# Editing a minibinder against sulfur carrier protein ThiS

The target was sulfur carrier protein ThiS from Acididesulfobacter.

Target sequence: MIIYVNDKEFNFNENLTLLQLVETLNLNVKSTAAAVNKEIIPKAKYSEFILKDKDRLDLVTIAPGG

Starting binder: GTRTFTFRSKKDGDVRFEVTIEIDPDDPNIVTLTITDFQRNTVTTFTAEADFDPEELPAIAALAVYMVIKEVGEDADEILAELEFEFEEED

Predicted structure:
Amino acid sequence: MIIYVNDKEFNFNENLTLLQLVETLNLNVKSTAAAVNKEIIPKAKYSEFILKDKDRLDLVTIAPGG
Amino acid sequence: GTRTFTFRSKKDGDVRFEVTIEIDPDDPNIVTLTITDFQRNTVTTFTAEADFDPEELPAIAALAVYMVIKEVGEDADEILAELEFEFEEED
């Protein structure tokens, strides 16, 4: 399955959730916001949001305090 | 309630973007995000589910700015890196 993250191409397994993707990229979920195909996804929905082939993600991480 | 976030240029100190996040008056399950680009004099609106924890709103505001910059064909990573993020409360 091909996913575009900030216009970069990645290859992932089928049935990947948005939460799993963020964790696989080693991003801090607490400081990350995500949109899938220009739809902003609340963090509470990450674990149930199943990504589809050719989905386009925009991910932004604000600098962690520290 | 309404939350407002300001993105200021590090280069000249001017406000470049303002993001307002507000519960939709007709549907309490929907938020409206309003992004004002003070350089282009444009206003962009997104809607989303009103299921955000207040703690995640700063990142959501930054994401909205990122998406607006990409939509106009600019380099969103470069431009966002030149901005300082500020809170402003309006209620």
């Amino acid at each position: 399955m091909i996913i575009y993250v900030n216009d970069k191409e990645f290859n992932f397994n089928e049935n990947l959730t948005l939460l799993q993707l963020v964790e696989t990229l080693n991003l801090n979920v607490k400081s990350t916001a995500a949109a899938v195909n220009k739809e902003i996804i609340p963090k509470a929905k990450y674990s149930e949001f199943i990504l589809k082939d050719k989905d386009r993600l925009d991910l932004v991480t604000i600098a962690p305090g520290g | 309630g309404t939350r407002t976030f300001t993105f200021r240029s590090k280069k000249d100190g001017d406000v470049r973007f303002e993001v307002t996040i507000e519960i939709d008056p007709d549907d309490p399950n929907i938020v409206t995000l309003t992004i004002t680009d003070f350089q282009r004099n444009t206003v962009t609106t997104f809607t989303a589910e009103a299921d955000f924890d207040p703690e995640e709103l700063p990142a959501i505001a930054a994401l909205a700015v990122y998406m607006v910059i990409k939509e106009v064909g600019e380099d969103a990573d470069e431009i966002l890196a030149e901005l300082e993020f500020e809170f402003e409360e309006e209620d």

All structures and binding effects described here were computed, and none was measured.

## Trial 1: E56K+A59M+A62V

Under E56K+A59M+A62V, predicted affinity went down sharply. The binder's Glu56, in its first helix, had rested against target Lys43 and hydrogen-bonded to its backbone. Lys56 lost that bond and only grazed target Lys30 and Lys43, plausibly because like charges repel. Met59 traded target Ala33 for Ser31 and Thr32, while Val62 sat more closely against target Val60 and Ile62. No single edit could be blamed.

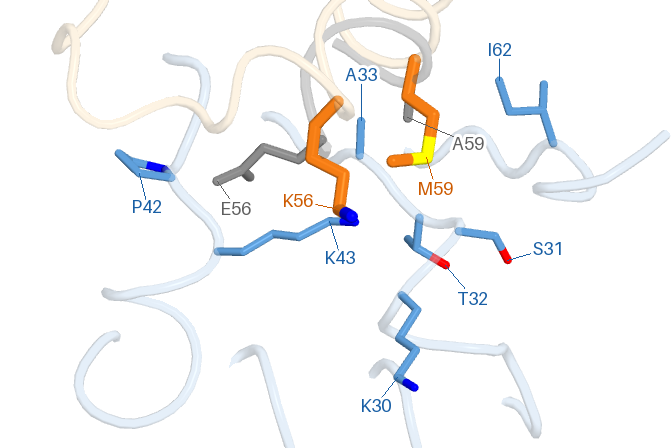
A59M and E56K near target Ser31, Ala33 and Lys43, with old side chains gray, new ones orange and target residues blue. Each close-up shows one of several predicted models, with close polar atoms joined by dashes; the description keeps to bonds found in a majority of the models.

## Trial 2: T45I+D51L+F52I

Versus the running best, still the starting design, the T45I+D51L+F52I variant was probably an equally good binder, and it was set aside. In the binder's loop, Leu51 lay against target Pro42 as Asp51 had. Ile52 kept Pro42 but lost Phe52's contact with target Ile40, which binder Ala48 picked up, perhaps compensating. Strand position 45 stayed off the interface.

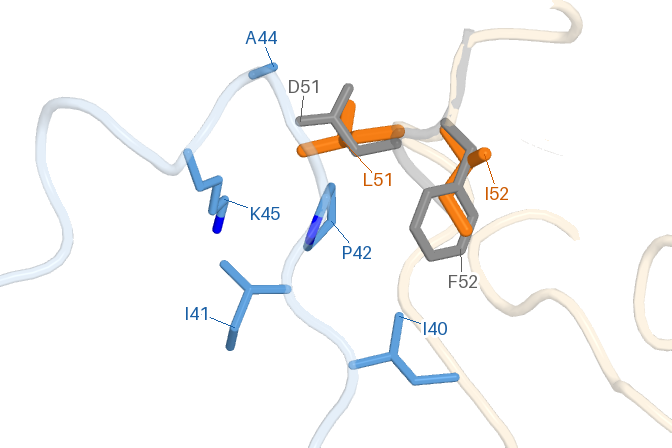
D51L and F52I beside target Ile40 and Pro42.

## Trial 3: L33E+E49K+D51E

The binder was changed by L33E+E49K+D51E, with no net effect on predicted binding. On the binder's strands, Glu33 largely gave up leucine's hydrophobic contact with target Ile40, and Lys49 lost glutamate's faint touch on target Pro42 and Lys45. Glu51 loosened from Pro42 as binder Ala50 moved in. These contacts seemed peripheral.

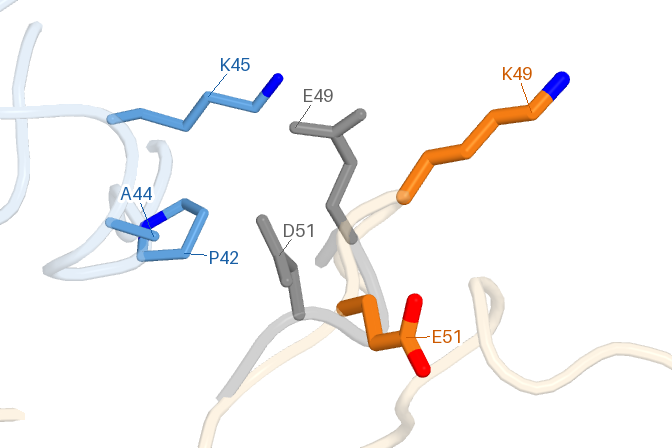
D51E and E49K near target Pro42 and Lys45.

## Trial 4: E49T+D51E+F52L

Under E49T+D51E+F52L, computed affinity held steady. Binder Thr49 made no lasting contact, and Ala50 again took over target Pro42 from position 51. Leu52 kept Pro42 but not target Ile40, suggesting that the loop could manage without an aromatic ring.

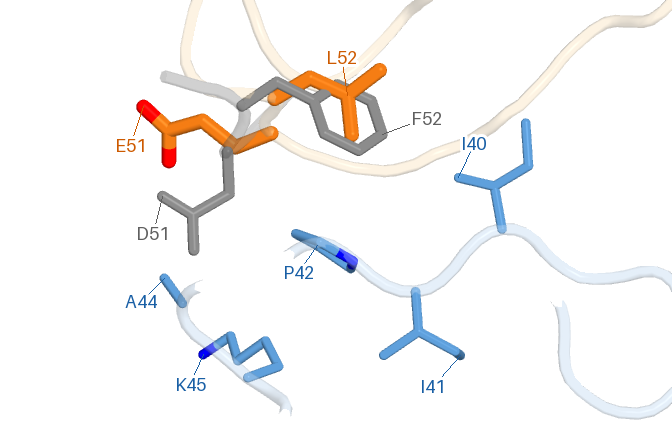
F52L and D51E beside target Ile40 and Pro42.

## Trial 5: A59I+L63F

Versus the running best, the A59I+L63F variant was predicted to be a far weaker binder. Before the edits, binder Ala59 had met target Ala33 and Ile62, and Leu63, a helical turn away, had nestled among target Ala33, Ala34, Ala35, Ile40, Asp58 and Val60. The variant could not be placed reliably on the target, so its contacts were unknown. Enlarging both residues may have overfilled a snug site.

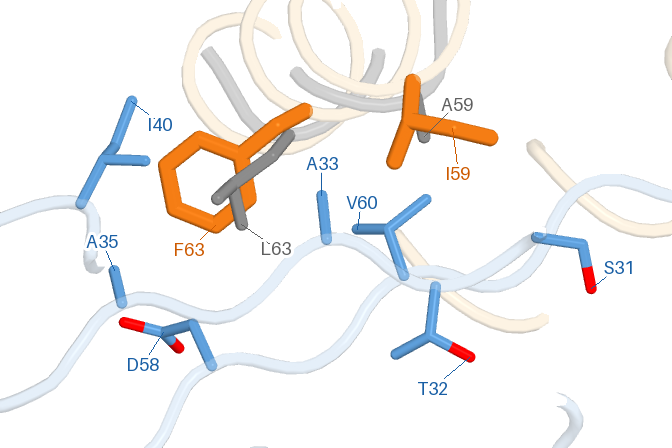
L63F and A59I with target Ala33, Ala35, Ile40 and Val60.

## Trial 6: E56D+A59W+K70N

Changing the binder by E56D+A59W+K70N brought a large predicted impairment. The shorter Asp56 formed a salt bridge with target Lys43 but lost the backbone hydrogen bond. Trp59 bonded to the backbone of target Ser31 and Ile62 while leaving Ala33. Further along the helix, neutral Asn70 could not replace Lys70's salt bridges to target Asp7 and Asp58. The new polar contacts apparently did not make up for these losses.

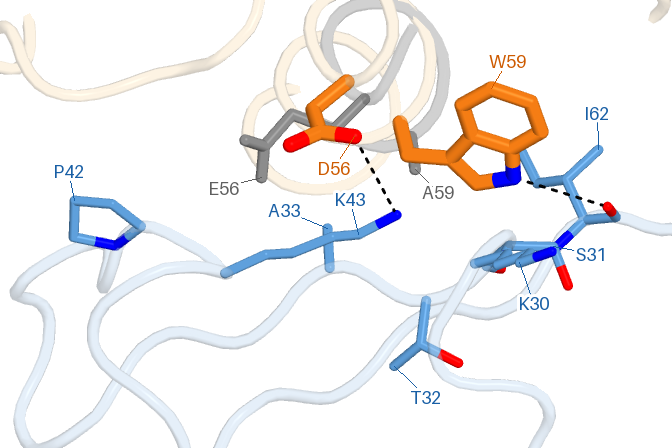
A59W and E56D near target Ser31, Lys43 and Ile62.

## Trial 7: D51Q+Y66F

Under D51Q+Y66F, predicted affinity was essentially unchanged. In the binder's first helix, Phe66 covered target Asn6, Asp58 and Val60 just as tyrosine had, so the hydroxyl looked dispensable. Gln51 only brushed target Pro42, with binder Ala50 filling in.

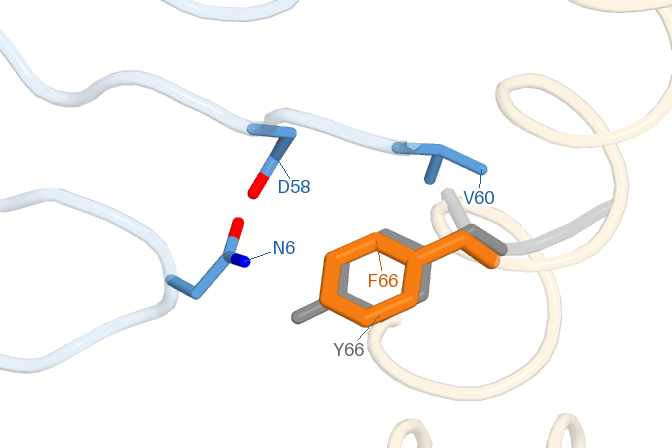
Y66F against target Asn6, Asp58 and Val60.

## Trial 8: K11R+L33I+E49D+F52L

The K11R+L33I+E49D+F52L variant probably bound as well as the running best. Binder Asp49 gained contact with target Pro42 and a salt bridge to Lys45. Against that, Ile33 and Leu52 withdrew from target Ile40, and binder Asp51 left Pro42, so the gains and losses may have cancelled. Loop position 11 remained away from the target.

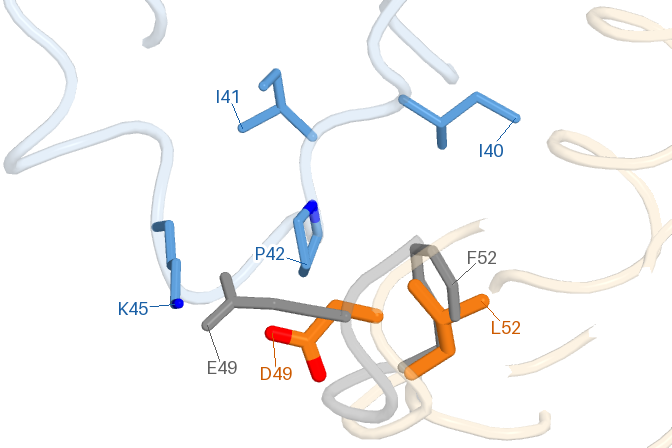
F52L and E49D near target Ile40, Pro42 and Lys45.

## Trial 9: E49R+E56Q+A59L+L63Y

The binder was changed by E49R+E56Q+A59L+L63Y, and predicted binding was severely impaired. Gln56 preserved the bond to target Lys43's backbone, Leu59 extended to target Ser31 and Thr32, and Arg49 found no partner. Tyr63 lost leucine's contacts with target Ala33, Ala34 and Val60, and binder Leu33, Asp51 and Ile60 also lost contacts. A large ring fitting poorly at 63 was a plausible cause, though an unproven one.

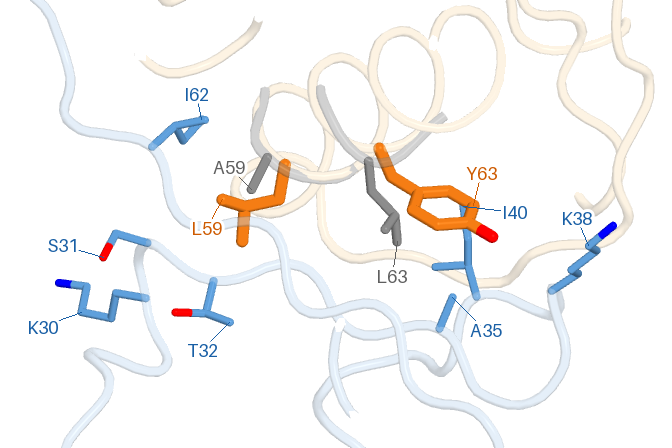
L63Y and A59L near target Thr32, Ala35 and Ile40.

## Trial 10: T4I+D51E+A64S+I69L

Under T4I+D51E+A64S+I69L, predicted affinity went up, and this variant became the running best. Binder Ile4, on the first strand, and Ser64 and Leu69, on the first helix, stayed clear of the target, as their predecessors had. Glu51 yielded target Pro42 to binder Ala50, and binder Ile60 lost target Ala33. The contacts did not explain the gain, and D51E had already appeared in neutral trials. An effect on the binder's own fold was possible.

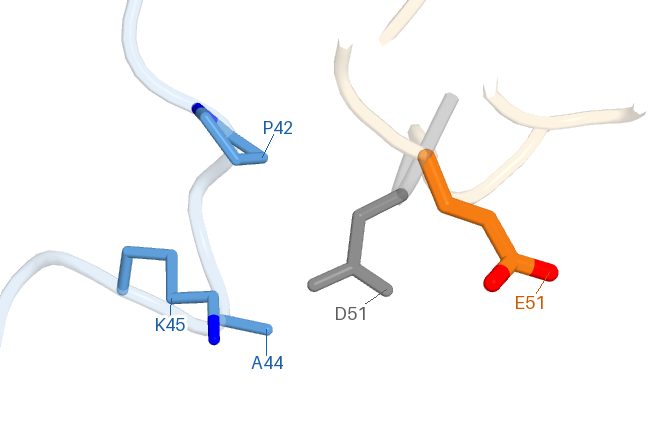
D51E near target Pro42, Ala44 and Lys45.

## Trial 11: E56Y+A59H+A62F

Versus the new running best, the E56Y+A59H+A62F variant was probably the weaker binder. Tyr56 replaced glutamate's bond to target Lys43 with hydrogen bonds to target Tyr46 and the Ile41 backbone. Phe62 lay against target Val60 and Ile62, which alanine had only skimmed. However, His59 left target Thr32 and Ala33, and binder Ala50 and Phe52 lost their hold on the target. The added bulk may have displaced the loop.

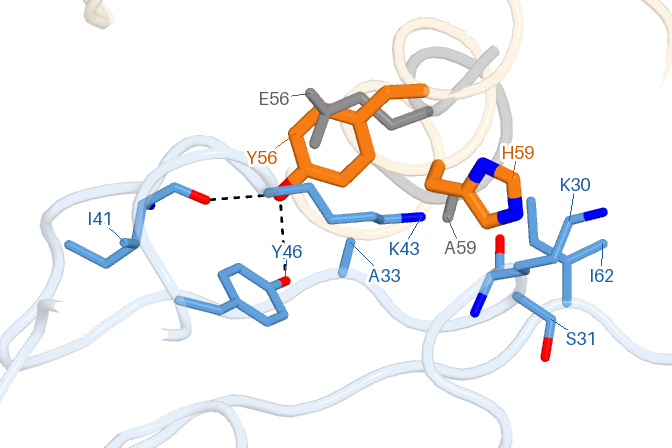
E56Y and A59H near target Ser31, Ile41, Lys43 and Tyr46.

## Trial 12: F52G+I60M+L63M+Y66W

With the binder changed by F52G+I60M+L63M+Y66W, what followed was a large predicted loss of binding. Met63 kept leucine's partners and added target Leu59, and Trp66 kept tyrosine's. But Gly52 had no side chain to offer target Ile40 and Pro42, Met60 only grazed Ile40, and binder Met67 shifted from target Ala35 to Ile40. Lost hydrophobic cover and a more flexible loop could both have contributed.

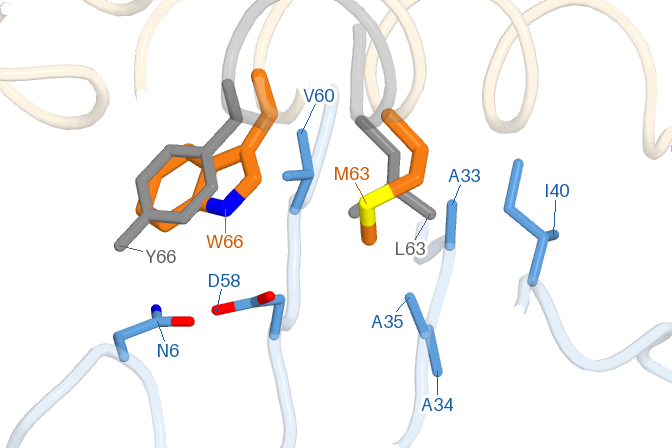
L63M and Y66W against target Asn6, Ala33, Ile40 and Val60.

## Trial 13: A59E+E71N+L80V

Under A59E+E71N+L80V, modelled affinity stayed level, and the edits were not kept. Glu59 retained alanine's contacts with target Thr32, Ala33 and Ile62 and added Ser31. Asn71 lost the salt bridge to target Lys38, and Val80, in the binder's second helix, no longer reached target Val60. Neither contact looked essential, and position 59 could evidently take something larger than alanine.

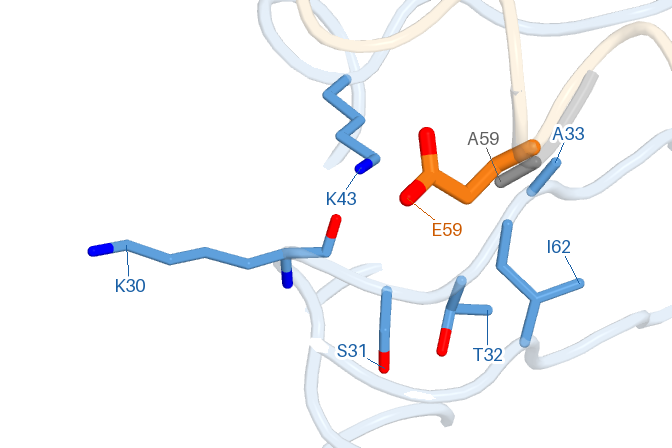
A59E near target Ser31, Thr32, Ala33 and Ile62.

## Trial 14: A59I+I60V+L63V

Compared with the running best, the A59I+I60V+L63V variant was expected to bind more weakly. Binder Ile59 added contacts with target Val60 and Thr61, and binder Val60 held target Ile40 as isoleucine had. The shorter Val63 fell short of target Ala34 and Ala35, which may have left a gap. Adding beta-branched residues, which suit helices poorly, was another possible cost.

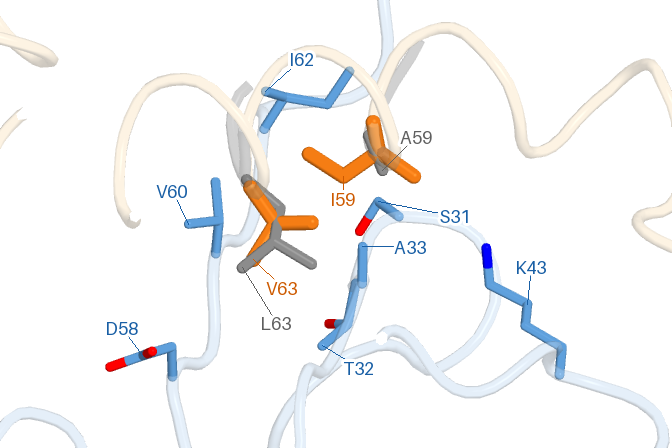
L63V and A59I near target Ala33, Val60 and Ile62.

## Trial 15: D77E+E88R

The binder was changed by D77E+E88R, and the predicted result was enhancement, making this the running best. In the second helix, Asp77 had scarcely reached target Asn6, whereas the longer Glu77 hydrogen-bonded to it. Position 88, on the last strand, touched nothing on the target before or after. Elsewhere, binder Glu51 took Pro42 back from Ala50 and formed a salt bridge with target Lys45, and binder Ile60 regained target Ala33. Any of these changes could have helped.

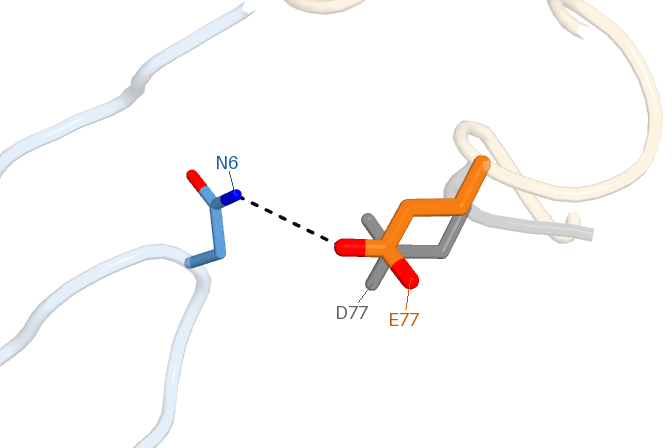
D77E beside target Asn6.

## Trial 16: V43T+F52I+D53A

Under V43T+F52I+D53A, computed affinity showed no real change. Binder positions 43 and 53 stayed outside the interface, while Ile52 lost target Ile40 and only brushed Pro42. Binder Glu51 also lost Pro42 and its salt bridge to target Lys45, with Ala50 stepping in, so that bridge seemed optional.

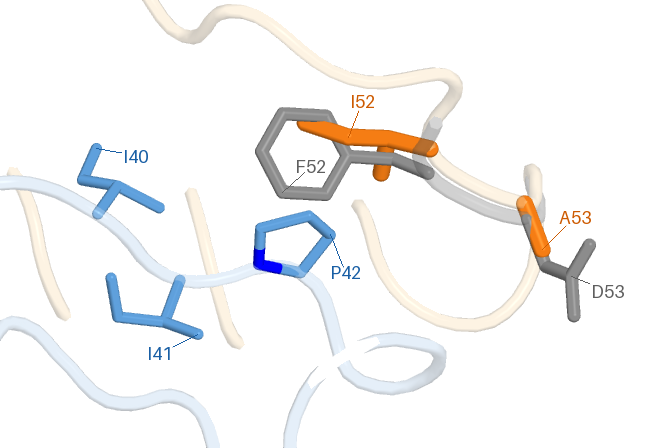
F52I and D53A near target Ile40 and Pro42.

## Trial 17: E49S+F52I+I60V

Versus the running best, the E49S+F52I+I60V variant was probably the stronger binder, and it was carried forward. Ser49 gave up the salt bridge that Glu49 had by then formed with target Lys45. Binder Ile52 kept target Pro42 but lost Ile40, and binder Val60 kept Ile40 but lost Ala33. These losses offered no explanation for the gain. F52I had appeared in neutral trials and I60V in a losing one, so neither could be credited alone.

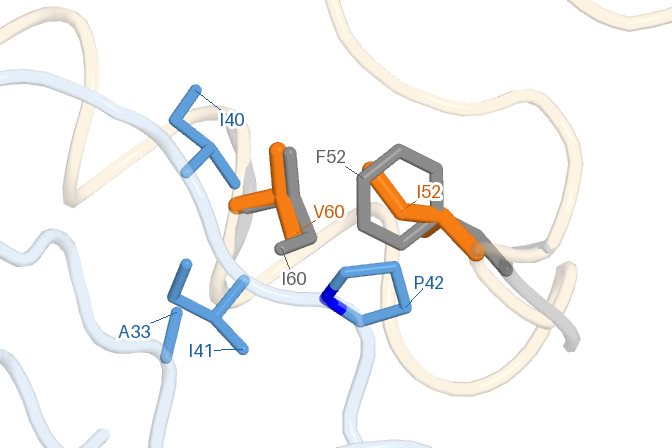
F52I and I60V near target Ala33, Ile40 and Pro42.

## Trial 18: F85Y+F87L

The binder was changed by F85Y+F87L, both on its last strand, and predicted binding was impaired. Tyr85 kept phenylalanine's contact with target Ile62 and added Gly66, while position 87 had no target partner in either form. Binder Met67 lost target Asp58. The contacts explained little, though an added hydroxyl or a lost ring might have disturbed the binder's own packing.

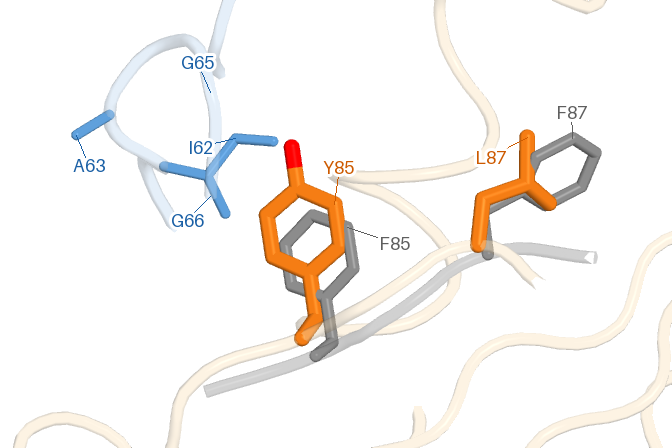
F85Y and F87L near target Ile62 and Gly66.

## The final design and what the target wants

The best design came from trial 17 and carried T4I+E49S+D51E+F52I+I60V+A64S+I69L+D77E+E88R. It was predicted to bind far better than the start, with a confidently modelled interface.

Final binder: GTRIFTFRSKKDGDVRFEVTIEIDPDDPNIVTLTITDFQRNTVTTFTASAEIDPEELPAVAALSVYMVLKEVGEDAEEILAELEFEFREED

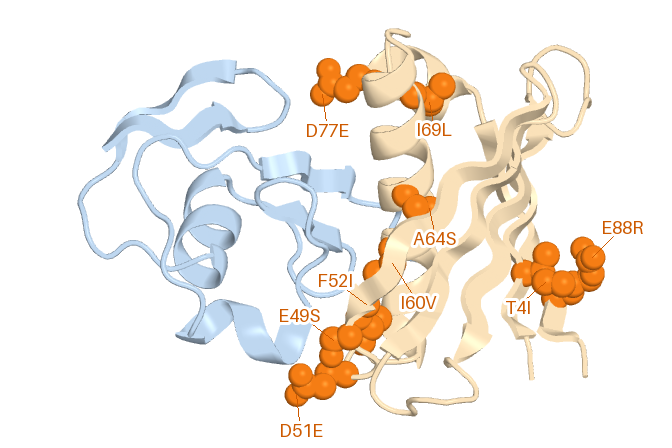
The final complex, with the target pale blue, the binder pale orange and side chains that differ from the start as orange spheres.

The predictions favored preserving the face of the binder's first helix, although no edit was tested alone. At its center, Leu63 filled the largely hydrophobic patch around target Ala33, Ala35, Ile40 and Val60. Every variant with Phe, Tyr, Met or Val there fared worse. Around it, the favored binder residues were a ring at 66, Tyr or Phe, over target Asn6, Asp58 and Val60, Met67 against target Ala35, and Val or Ile at 60 against target Ile40. Alanine was the safe choice at 59. Glutamate was tolerated, but Met, Ile, Leu, Trp and His appeared only in losing combinations.

Among the binder's polar residues, the predictions favored keeping Glu56 for the backbone of target Lys43, and Lys70 for target Asp7 and Asp58, though both were only ever replaced alongside position 59. Glu71's bridge to target Lys38 looked more expendable. Glu77 arrived in a winning trial, but its bond to target Asn6 was not among the final design's main contacts.

The binder's edge was more forgiving. Positions 33, 49 and 51 accepted varied chemistry, and 52 accepted Phe, Leu or Ile beside target Pro42. The predictions argued against combinations that put glycine at 52, crowded the helix with large side chains or replaced Phe85 and Phe87. They favored an intact central fit with modest edits around it, since extra contacts alone were a poor guide to predicted affinity.